# Varying an antibody against a bacterial monooxygenase

The target is antibiotic biosynthesis monooxygenase from Geodermatophilaceae.

Target sequence: MFVVTRFRPPDRAALLADGAVLLDALRARPGFLGGEFGTAADDDGLCALLTTWEGVGAYRRALSAAEVKIAGAPVWVHAVDEPGVYLDS

Starting antibody Fv, with heavy (H:) and light (L:) chains each numbered sequentially: VH: QVELVQSGAEVKKPGESLKISCKGSGYNFSIYFLGWVRQAPGKGLEWMGEIFQLTRLTEYSPSFQGQVTISADKSISTAYLQWSSLKASDTAMYYCARARDSFETLEYWGQGTLVTVSS VL: DIALTQPASVSGSPGQSITISCTGTSSDVEDYESVSWYQQHPGKAPKLMIYEVSKRASGVSNRFSGSKSGNTASLTISGLQAEDEADYYCSSQPDSTNLLVFGGGTKLTVL

Predicted complex (target, then binder):
């Protein structure tokens, strides 16, 4: 399964820096398989975080971890309000 | 400081729809799991499911999958539990509860919403 | 899914210690690392007492303690008081699932 979260930050450079910290915190969580943080090729105001997990449970436990909440606070505030969780076929 | 305030008691007939609410305050609503727990009269606690508003991750107990809908409205920090067609067996107390930072634990509880479904 | 079995009732006299058991159907001891205990007085919402097997929630008396051995968790109440008369529920969210499960509940009577 994978998760996509998109962001429209007022300061792209700040979001990319904060997103790297968040991604490092997520990498430390059990069941993390991979992730990328990037900017849209044709939209300078749009960023995305893609993460892949062993399952929904690993993702749920990661979201609940204090270190992920701390690192995520400056990132999640810029998230677009949309579904982010994609299950296997 | 953390507070969960539920909507008032409901008296309904079989076949009617219902949507009950749970408004959270004193914390960042979007980044904590909020669950629903049923307690039929004289019976035990049953976990129904939960929602994580930020990504709209919603999970249901197998016993309740397809029986209810869990949703939330970010703009008013409110979660919902909804039936499209109530049955008499839906008569129960319904609690919302917010998980701790580890979501295996329901730390803060709403006051409960009594739903009575009878002919 | 796992099921959690509790005795239907237990009783004790003021000042005594009592123990309420919570036994799971899974033999995997890691499925019980998240065991919590809740107290519910009649007409009230449940209150978290113990989490992660043995950690007391904020404001909970040290008369309440939790433990586990194998697939059985235990809540012990020492120095039993009349106000401890309530229903008690265990719960677990096993690592193998993401679903919270409650035990059937135990009515504690203080005689």
């Amino acid at each position: 399964m994978f998760v996509v979260t998109r962001f429209r930050p007022p300061d792209r450079a700040a979001l990319l820096a904060d997103g790297a910290v968040l991604l490092d915190a997520l990498r430390a969580r059990p069941g993390f398989l991979g992730g990328e943080f990037g900017t849209a090729a044709d939209d300078d105001g749009l960023c995305a975080l893609l993460t892949t997990w062993e399952g929904v449970g690993a993702y749920r436990r990661a979201l609940s971890a204090a270190e992920v909440k701390i690192a995520g606070a400056p990132v999640w505030v810029h998230a677009v309000d949309e579904p982010g969780v994609y299950l296997d076929s | 400081q953390v507070e969960l305030v539920q909507s008032g008691a409901e008296v309904k007939k079989p076949g009617e729809s219902l949507k009950i609410s749970c408004k959270g305050s004193g914390y960042n609503f979007s980044i904590y799991f909020l669950g629903w727990v049923r307690q039929a009269p004289g019976k035990g606690l049953e976990w129904m499911g939960e929602i994580f508003q930020l990504t709209r991750l919603t999970e249901y107990s197998p016993s309740f999958q397809g029986q209810v809908t869990i949703s939330a409205d970010k703009s008013i920090s409110t979660a919902y539990l909804q039936w499209s067609s109530l049955k008499a067996s839906d008569t129960a107390m319904y609690y919302c509860a917010r998980a701790r930072d580890s979501f295996e634990t329901l730390e803060y509880w709403g006051q409960g919403t009594l739903v009575t479904v009878s002919s | 899914d796992i099921a959690l079995t509790q005795p239907a009732s237990v009783s004790g006299s003021p000042g005594q210690s009592i123990t309420i058991s919570c036994t799971g159907t899974s033999s995997d001891v890691e499925d019980y690392e998240s065991v919590s205990w809740y107290q519910q007085h009649p007409g009230k919402a449940p209150k978290l007492m113990i989490y992660e097997v043995s950690k007391r929630a904020s404001g909970v008396s040290n008369r309440f303690s939790g433990s586990k051995s194998g697939n059985t968790a235990s809540l012990t109440i020492s120095g039993l008081q009349a106000e401890d008369e309530a229903d008690y529920y265990c719960s677990s969210q096993p690592d193998s699932t993401n679903l919270l499960v409650f035990g059937g509940g135990t009515k504690l009577t203080v005689l």

None of these antibodies has been made or tested, so every structure and binding effect is a computed prediction.

Variant 1. The first changes are H:E50A and H:R56G. In the starting design, H:E50 forms a salt bridge with target R60, while H:R56 forms one with target D81, hydrogen bonds to its backbone and rests against E82 and P83. The binder bearing both changes is predicted to stick far worse than the start. It has no reliable modelled pose, but removing two charge pairs at once is a likely cause.

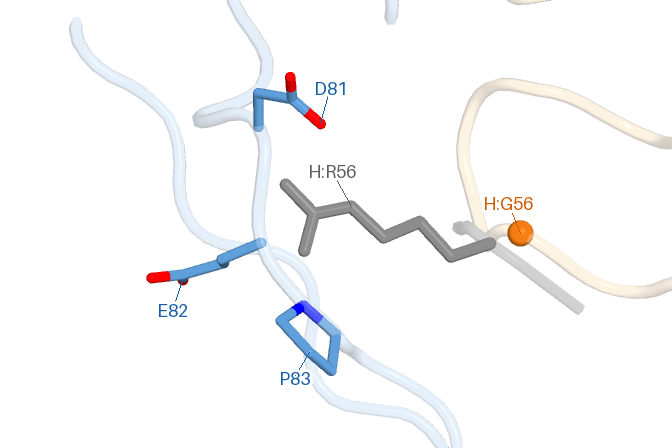
H:R56G near target D81, E82 and P83, with the old side chain in gray, the new one in orange and target residues in blue. Each close-up shows one of several predicted models, with close polar atoms joined by dashes; the text follows the consensus of the predictions, so the two can differ.

Variant 2. Next come H:T55M and H:D101W. H:T55 shares a backbone hydrogen bond with target G84, and H:D101 pairs with target K69. The expectation is that these changes greatly weaken binding. The new contacts are uncertain; added bulk, the lost charge or both could be responsible.

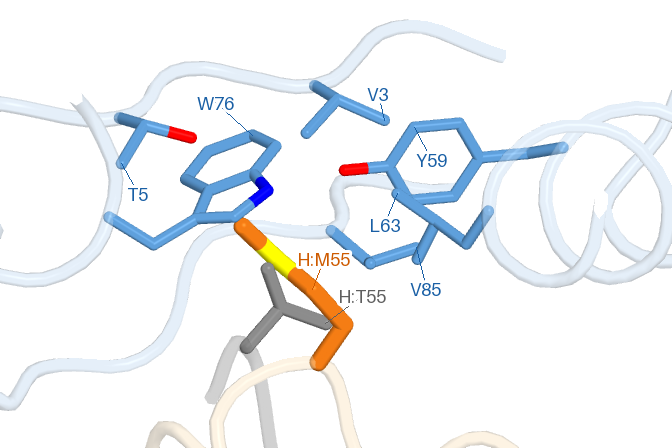
H:T55M among target V3, T5, Y59, L63, W76 and V85.

Variant 3. H:Y32A and H:F33N replace two aromatic residues, the first lying against target K69 and the second against target R60 and L63. In terms of predicted binding, this is a large step backward from the start. No dependable pose emerges. Small side chains probably cannot cover the nonpolar parts of those target residues as the rings do.

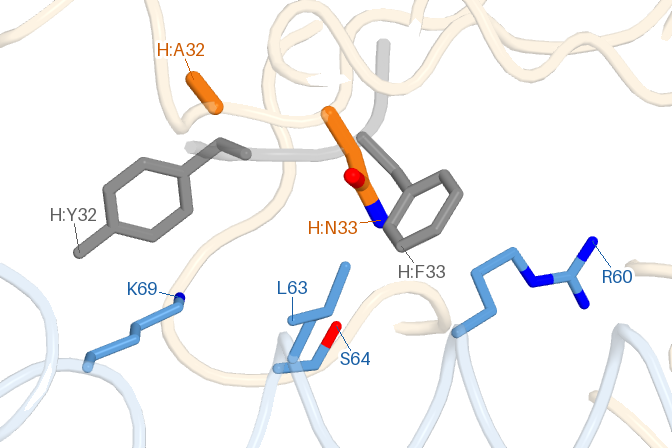
H:Y32A and H:F33N with target R60, L63, S64 and K69.

Variant 4. H:F52A and H:D101A trim a ring that touches target L63 and the acid that pairs with target K69. This binder is modelled to hold the target much less well than the start, and its placement is unclear. Either the hydrophobic contact or the salt bridge could be the important loss.

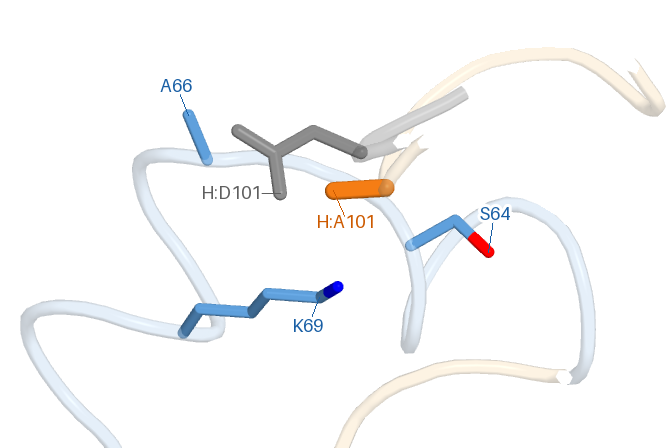
H:D101A, laid onto the earlier design's pose, beside target S64, A66 and K69.

Variant 5. H:D101Q alone swaps the partner of target K69 for a longer, neutral amide. The prediction is that it sharply weakens binding relative to the start. Again there is no trustworthy pose, but this single change suggests that aspartate's charge or short reach matters here.

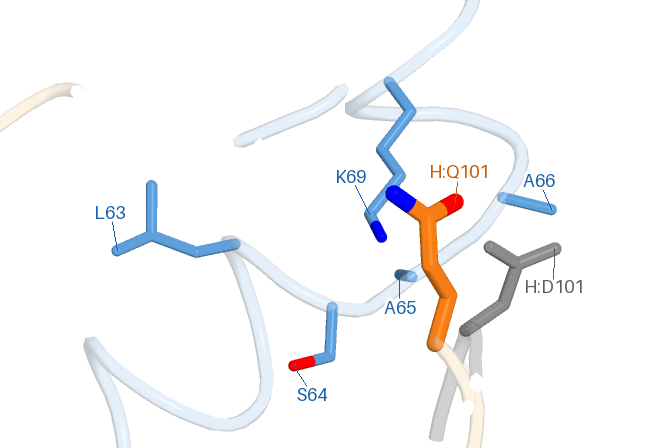
H:D101Q, laid onto the earlier design's pose, with target L63, S64, A65, A66 and K69.

Variant 6. H:A99E puts an acid in the third heavy-chain binding loop, where alanine has no steady contact with the target. For predicted binding, it is an improvement over the start, and it is carried forward. H:E99 forms salt bridges with target R60 and K69 and a hydrogen bond with S64. Elsewhere, H:D101 gains contact with target A66, while target R60 loses its salt bridge to H:E59 and a backbone hydrogen bond with L:N98. One carboxylate reaching two positive side chains seems to outweigh those losses.

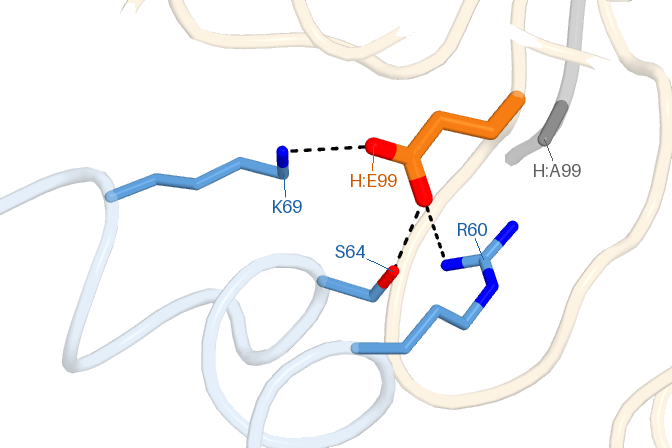
H:A99E with target R60, S64 and K69.

Variant 7. H:Y32D replaces the ring against target K69, and H:E59D shortens a residue that now only grazes target V56 and R60. The binder bearing them is predicted to stick worse than the best design so far. H:D32 forms a salt bridge with target K69 and L:D95 gains one with target R61, but H:D59 makes no lasting contact. Hydrogen bonds from H:I31, H:Q53 and H:T55 to target K69, D81 and Y59, respectively, disappear. The new charge pairs apparently do not repay the lost packing and hydrogen bonds.

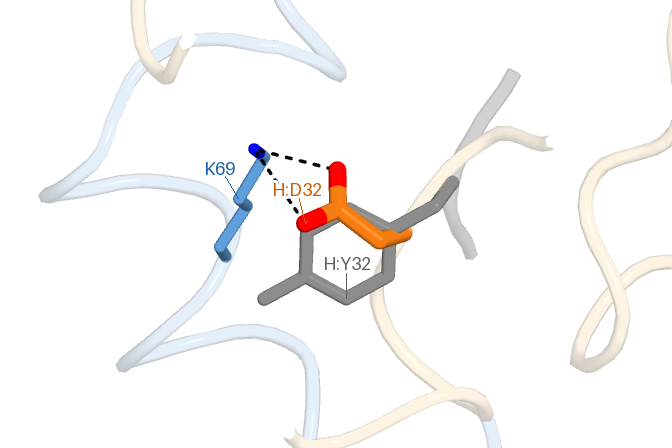
H:Y32D beside target K69.

Variant 8. H:F33W enlarges the ring that sits on target R60 and L63. The expectation is that this weakens binding compared with the best design so far. Tryptophan still lies against R60 and hydrogen bonds to its backbone, but leaves L63. H:E99 loses its salt bridge to target R60, and H:T55 its hydrogen bond to target Y59, so the larger ring may be disturbing its neighbours.

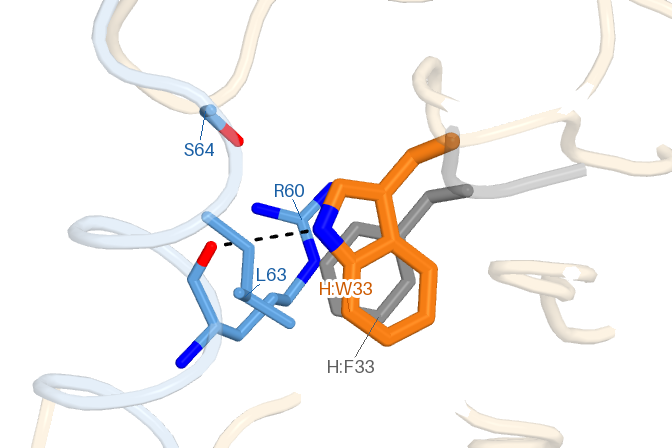
H:F33W with target R60, L63 and S64.

Variant 9. H:F103G removes a ring that has no steady target contact in the best design so far, and H:E104N neutralizes a residue that packs and pairs with target R60. In terms of computed binding, this is a large improvement, and both changes stay. The H:G103 backbone hydrogen bonds to the backbone of target S64, while H:N104 only brushes R60 and S64. H:S102 takes over from H:D101 against target A66, and L:D95 gains packing and a salt bridge with target R61. Glycine may let the loop settle closer, though the two changes are not tested separately.

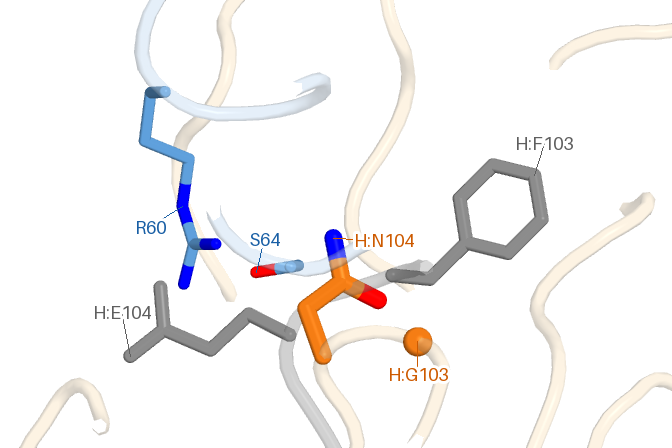
H:F103G and H:E104N near target R60 and S64.

Variant 10. This one combines H:T55N and L:D95R. H:T55 hydrogen bonds to target Y59 and the G84 backbone, and L:D95 holds target R61 through a salt bridge, packing and a backbone hydrogen bond. The binder is predicted to stick less well than the best design so far. H:N55 keeps threonine's contacts and adds a hydrogen bond to target T5, and H:N104 gains one to target R60. However, L:R95 retains only the backbone bond, and L:N98 loses its hydrogen bond to target R61. Repulsion between the two arginines is a plausible cost.

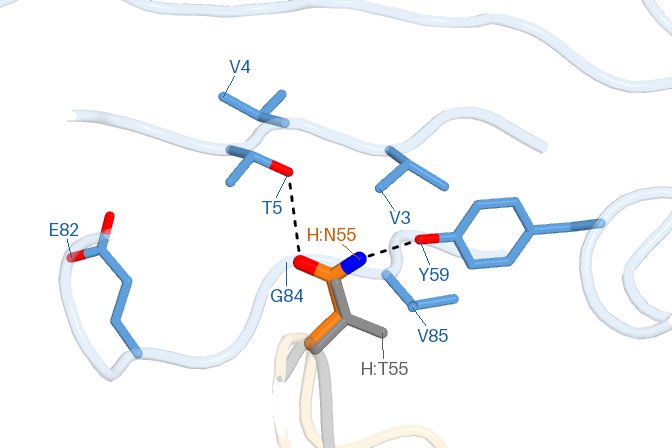
H:T55N among target V3, V4, T5, Y59, E82, G84 and V85.

Variant 11. H:T55D puts a charge beside target Y59 and G84, and H:G103Y adds a ring where glycine meets the backbone of target S64. The prediction is that they leave binding much weaker than in the best design so far. H:D55 keeps the bond to target Y59 and touches V85, but loses G84. H:Y103 leans on target R60 and R61 without the S64 bond, and H:S102 leaves target A66. This fits the idea that a ring at H:103 hinders close approach, although both positions lose backbone bonds.

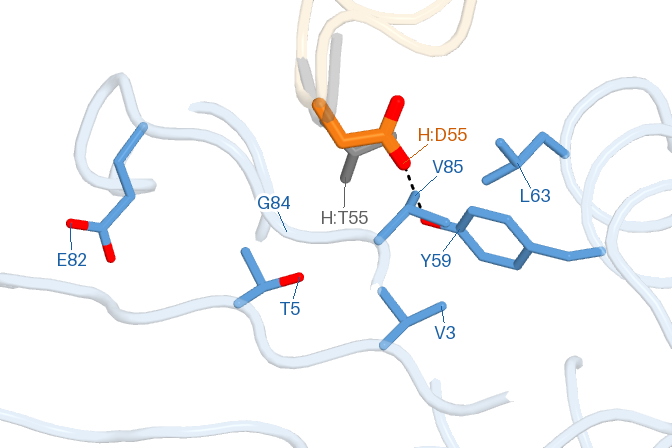
H:T55D among target V3, T5, Y59, L63, E82, G84 and V85.

Variant 12. H:Q53R replaces a glutamine that hydrogen bonds to target D81. For modelled binding, it is neither a clear gain nor a clear loss, and the best design so far stands. Arginine forms a salt bridge with D81, while the framework residue H:K74 stops packing against it. One contact may simply offset the other.

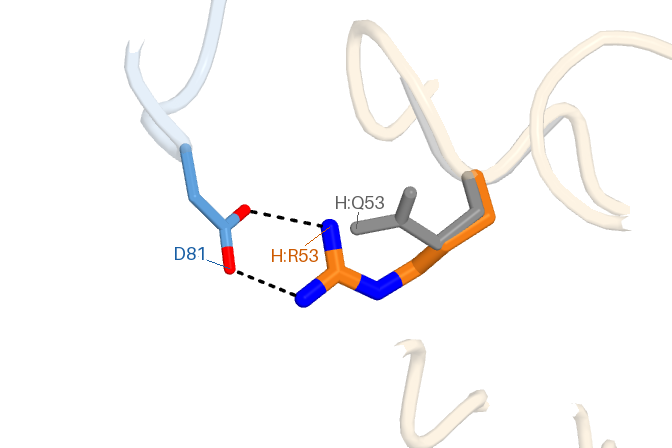
H:Q53R beside target D81.

Variant 13. H:F52L changes the ring on target L63, and H:T55D again replaces the threonine at target Y59 and G84. This binder is predicted to stick about as well as the best design so far, and the pair is not kept. H:L52 still touches target L63, while H:D55 retains threonine's contacts and adds a hydrogen bond to target T5. Aspartate thus seems tolerable, which casts suspicion on H:G103Y in variant 11 without isolating it.

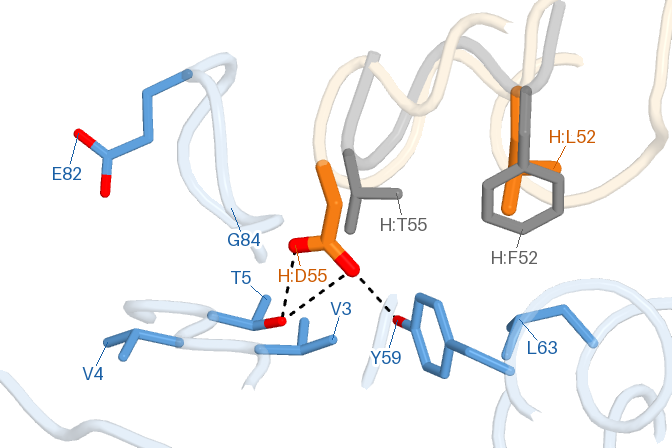
H:F52L and H:T55D with target V3, V4, T5, Y59, L63, E82 and G84.

Variant 14. H:F52M and H:S102P alter the residues resting on target L63 and A66, respectively. They are expected to weaken binding greatly relative to the best design so far. Methionine maintains the L63 contact, but proline only skims target S64, A65 and A66. H:L57 gains contact with target R60, yet H:T55 loses its bond to target Y59 and its packing on G84, and L:N98 loses its bond to target R61. Proline's rigid backbone may distort the loop, though methionine could contribute too.

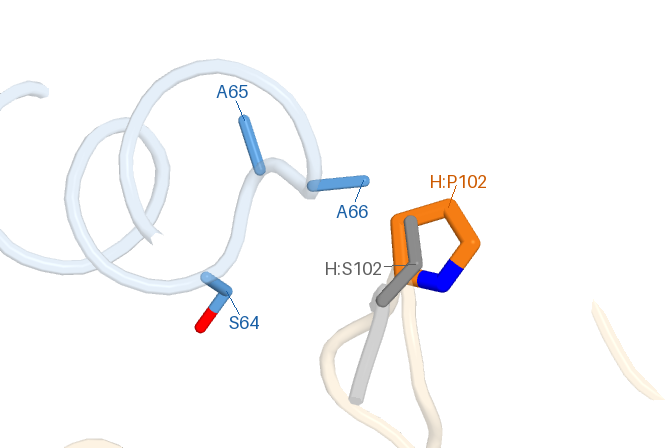
H:S102P beside target S64, A65 and A66.

Variant 15. H:F52L, at the contact with target L63, now comes with L:D95Y, which replaces the acid paired with target R61. In terms of predicted binding, this improves on the best design so far, and both changes are kept. H:L52 stays against L63, and L:Y95 preserves the packing and backbone hydrogen bond with R61 without a salt bridge. A ring can be a good partner for arginine's flat guanidinium group, but the contacts do not explain the gain or assign it to either change.

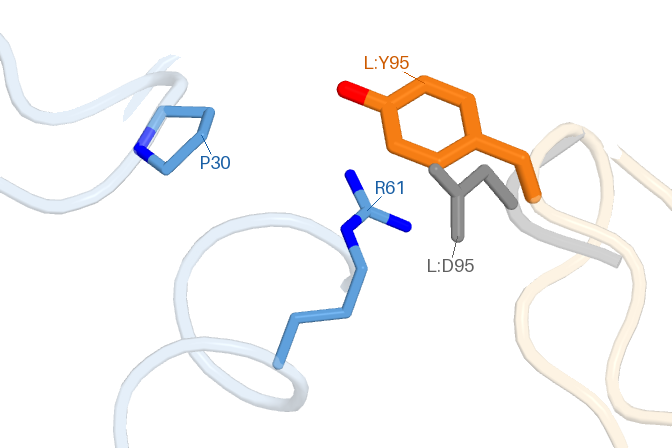
L:D95Y with target P30 and R61.

Variant 16. L:Q93N shortens a side chain that scarcely reaches target R60. The binder bearing it is predicted to stick about as well as the best design so far, and the change is not kept. L:N93 has no steady target contact, and L:N98 loses its hydrogen bond to target R61. Both lost contacts probably contribute little here.

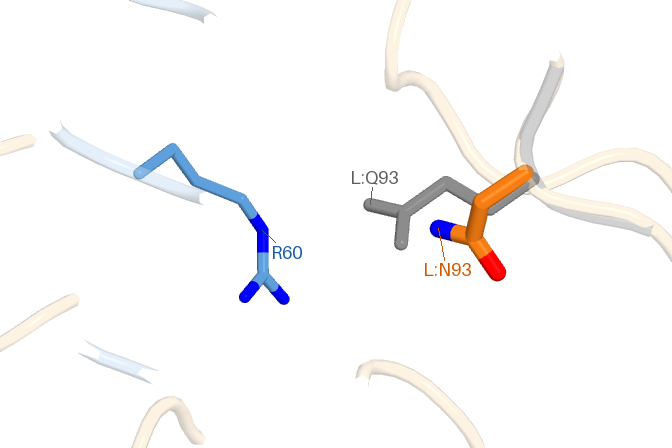
L:Q93N near target R60.

The best design overall is variant 15, which carries H:F52L, H:A99E, H:F103G, H:E104N and L:D95Y. It is predicted to bind far better than the start, with a confidently modelled interface.

Final sequence: VH: QVELVQSGAEVKKPGESLKISCKGSGYNFSIYFLGWVRQAPGKGLEWMGEILQLTRLTEYSPSFQGQVTISADKSISTAYLQWSSLKASDTAMYYCARERDSGNTLEYWGQGTLVTVSS VL: DIALTQPASVSGSPGQSITISCTGTSSDVEDYESVSWYQQHPGKAPKLMIYEVSKRASGVSNRFSGSKSGNTASLTISGLQAEDEADYYCSSQPYSTNLLVFGGGTKLTVL

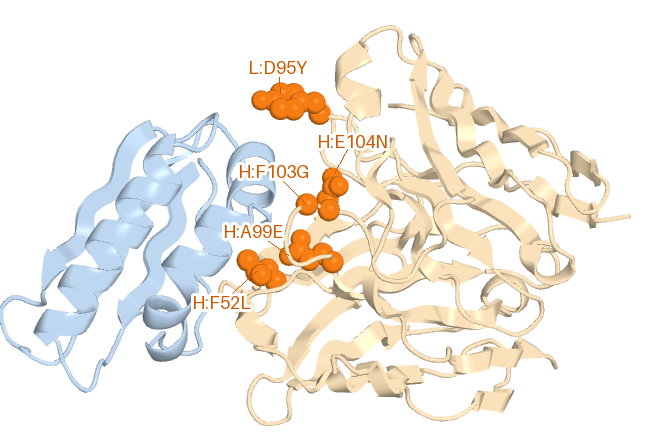
The whole final complex, with the target in pale blue, the binder in pale orange and side chains that differ from the start as orange spheres.

The predictions favor a binder that meets target R60 and K69 with well-placed acids. H:E99 reaches both, H:E50 pairs with R60, and every replacement of H:D101 in the starting design fares poorly. Placement seems to matter more than the number of salt bridges, since the favored design gives up those at H:104 and L:95. Target D81 takes the opposite charge from H:R56, with either glutamine or arginine at H:53.

Around these charges, the models favor aromatic rings at H:32 and H:33, a hydrophobic residue such as leucine at H:52 against target L63, and tyrosine at L:95 against target R61. H:I31 and H:L54 cover target W76, and H:L57 covers target V56, Y59 and V85, though no variant tests them. Small residues suit the close contacts: H:T55 at target G84, H:S102 at target A66 and H:G103 at target S64.

The predictions argue against tryptophan at H:33 and glutamine at H:101. With less certainty, because these changes come in pairs, they also disfavor stripping the charges from H:50 and H:56 or the rings from H:32 and H:33, proline at H:102, a bulky ring at H:103, and a positive charge at L:95 facing target R61.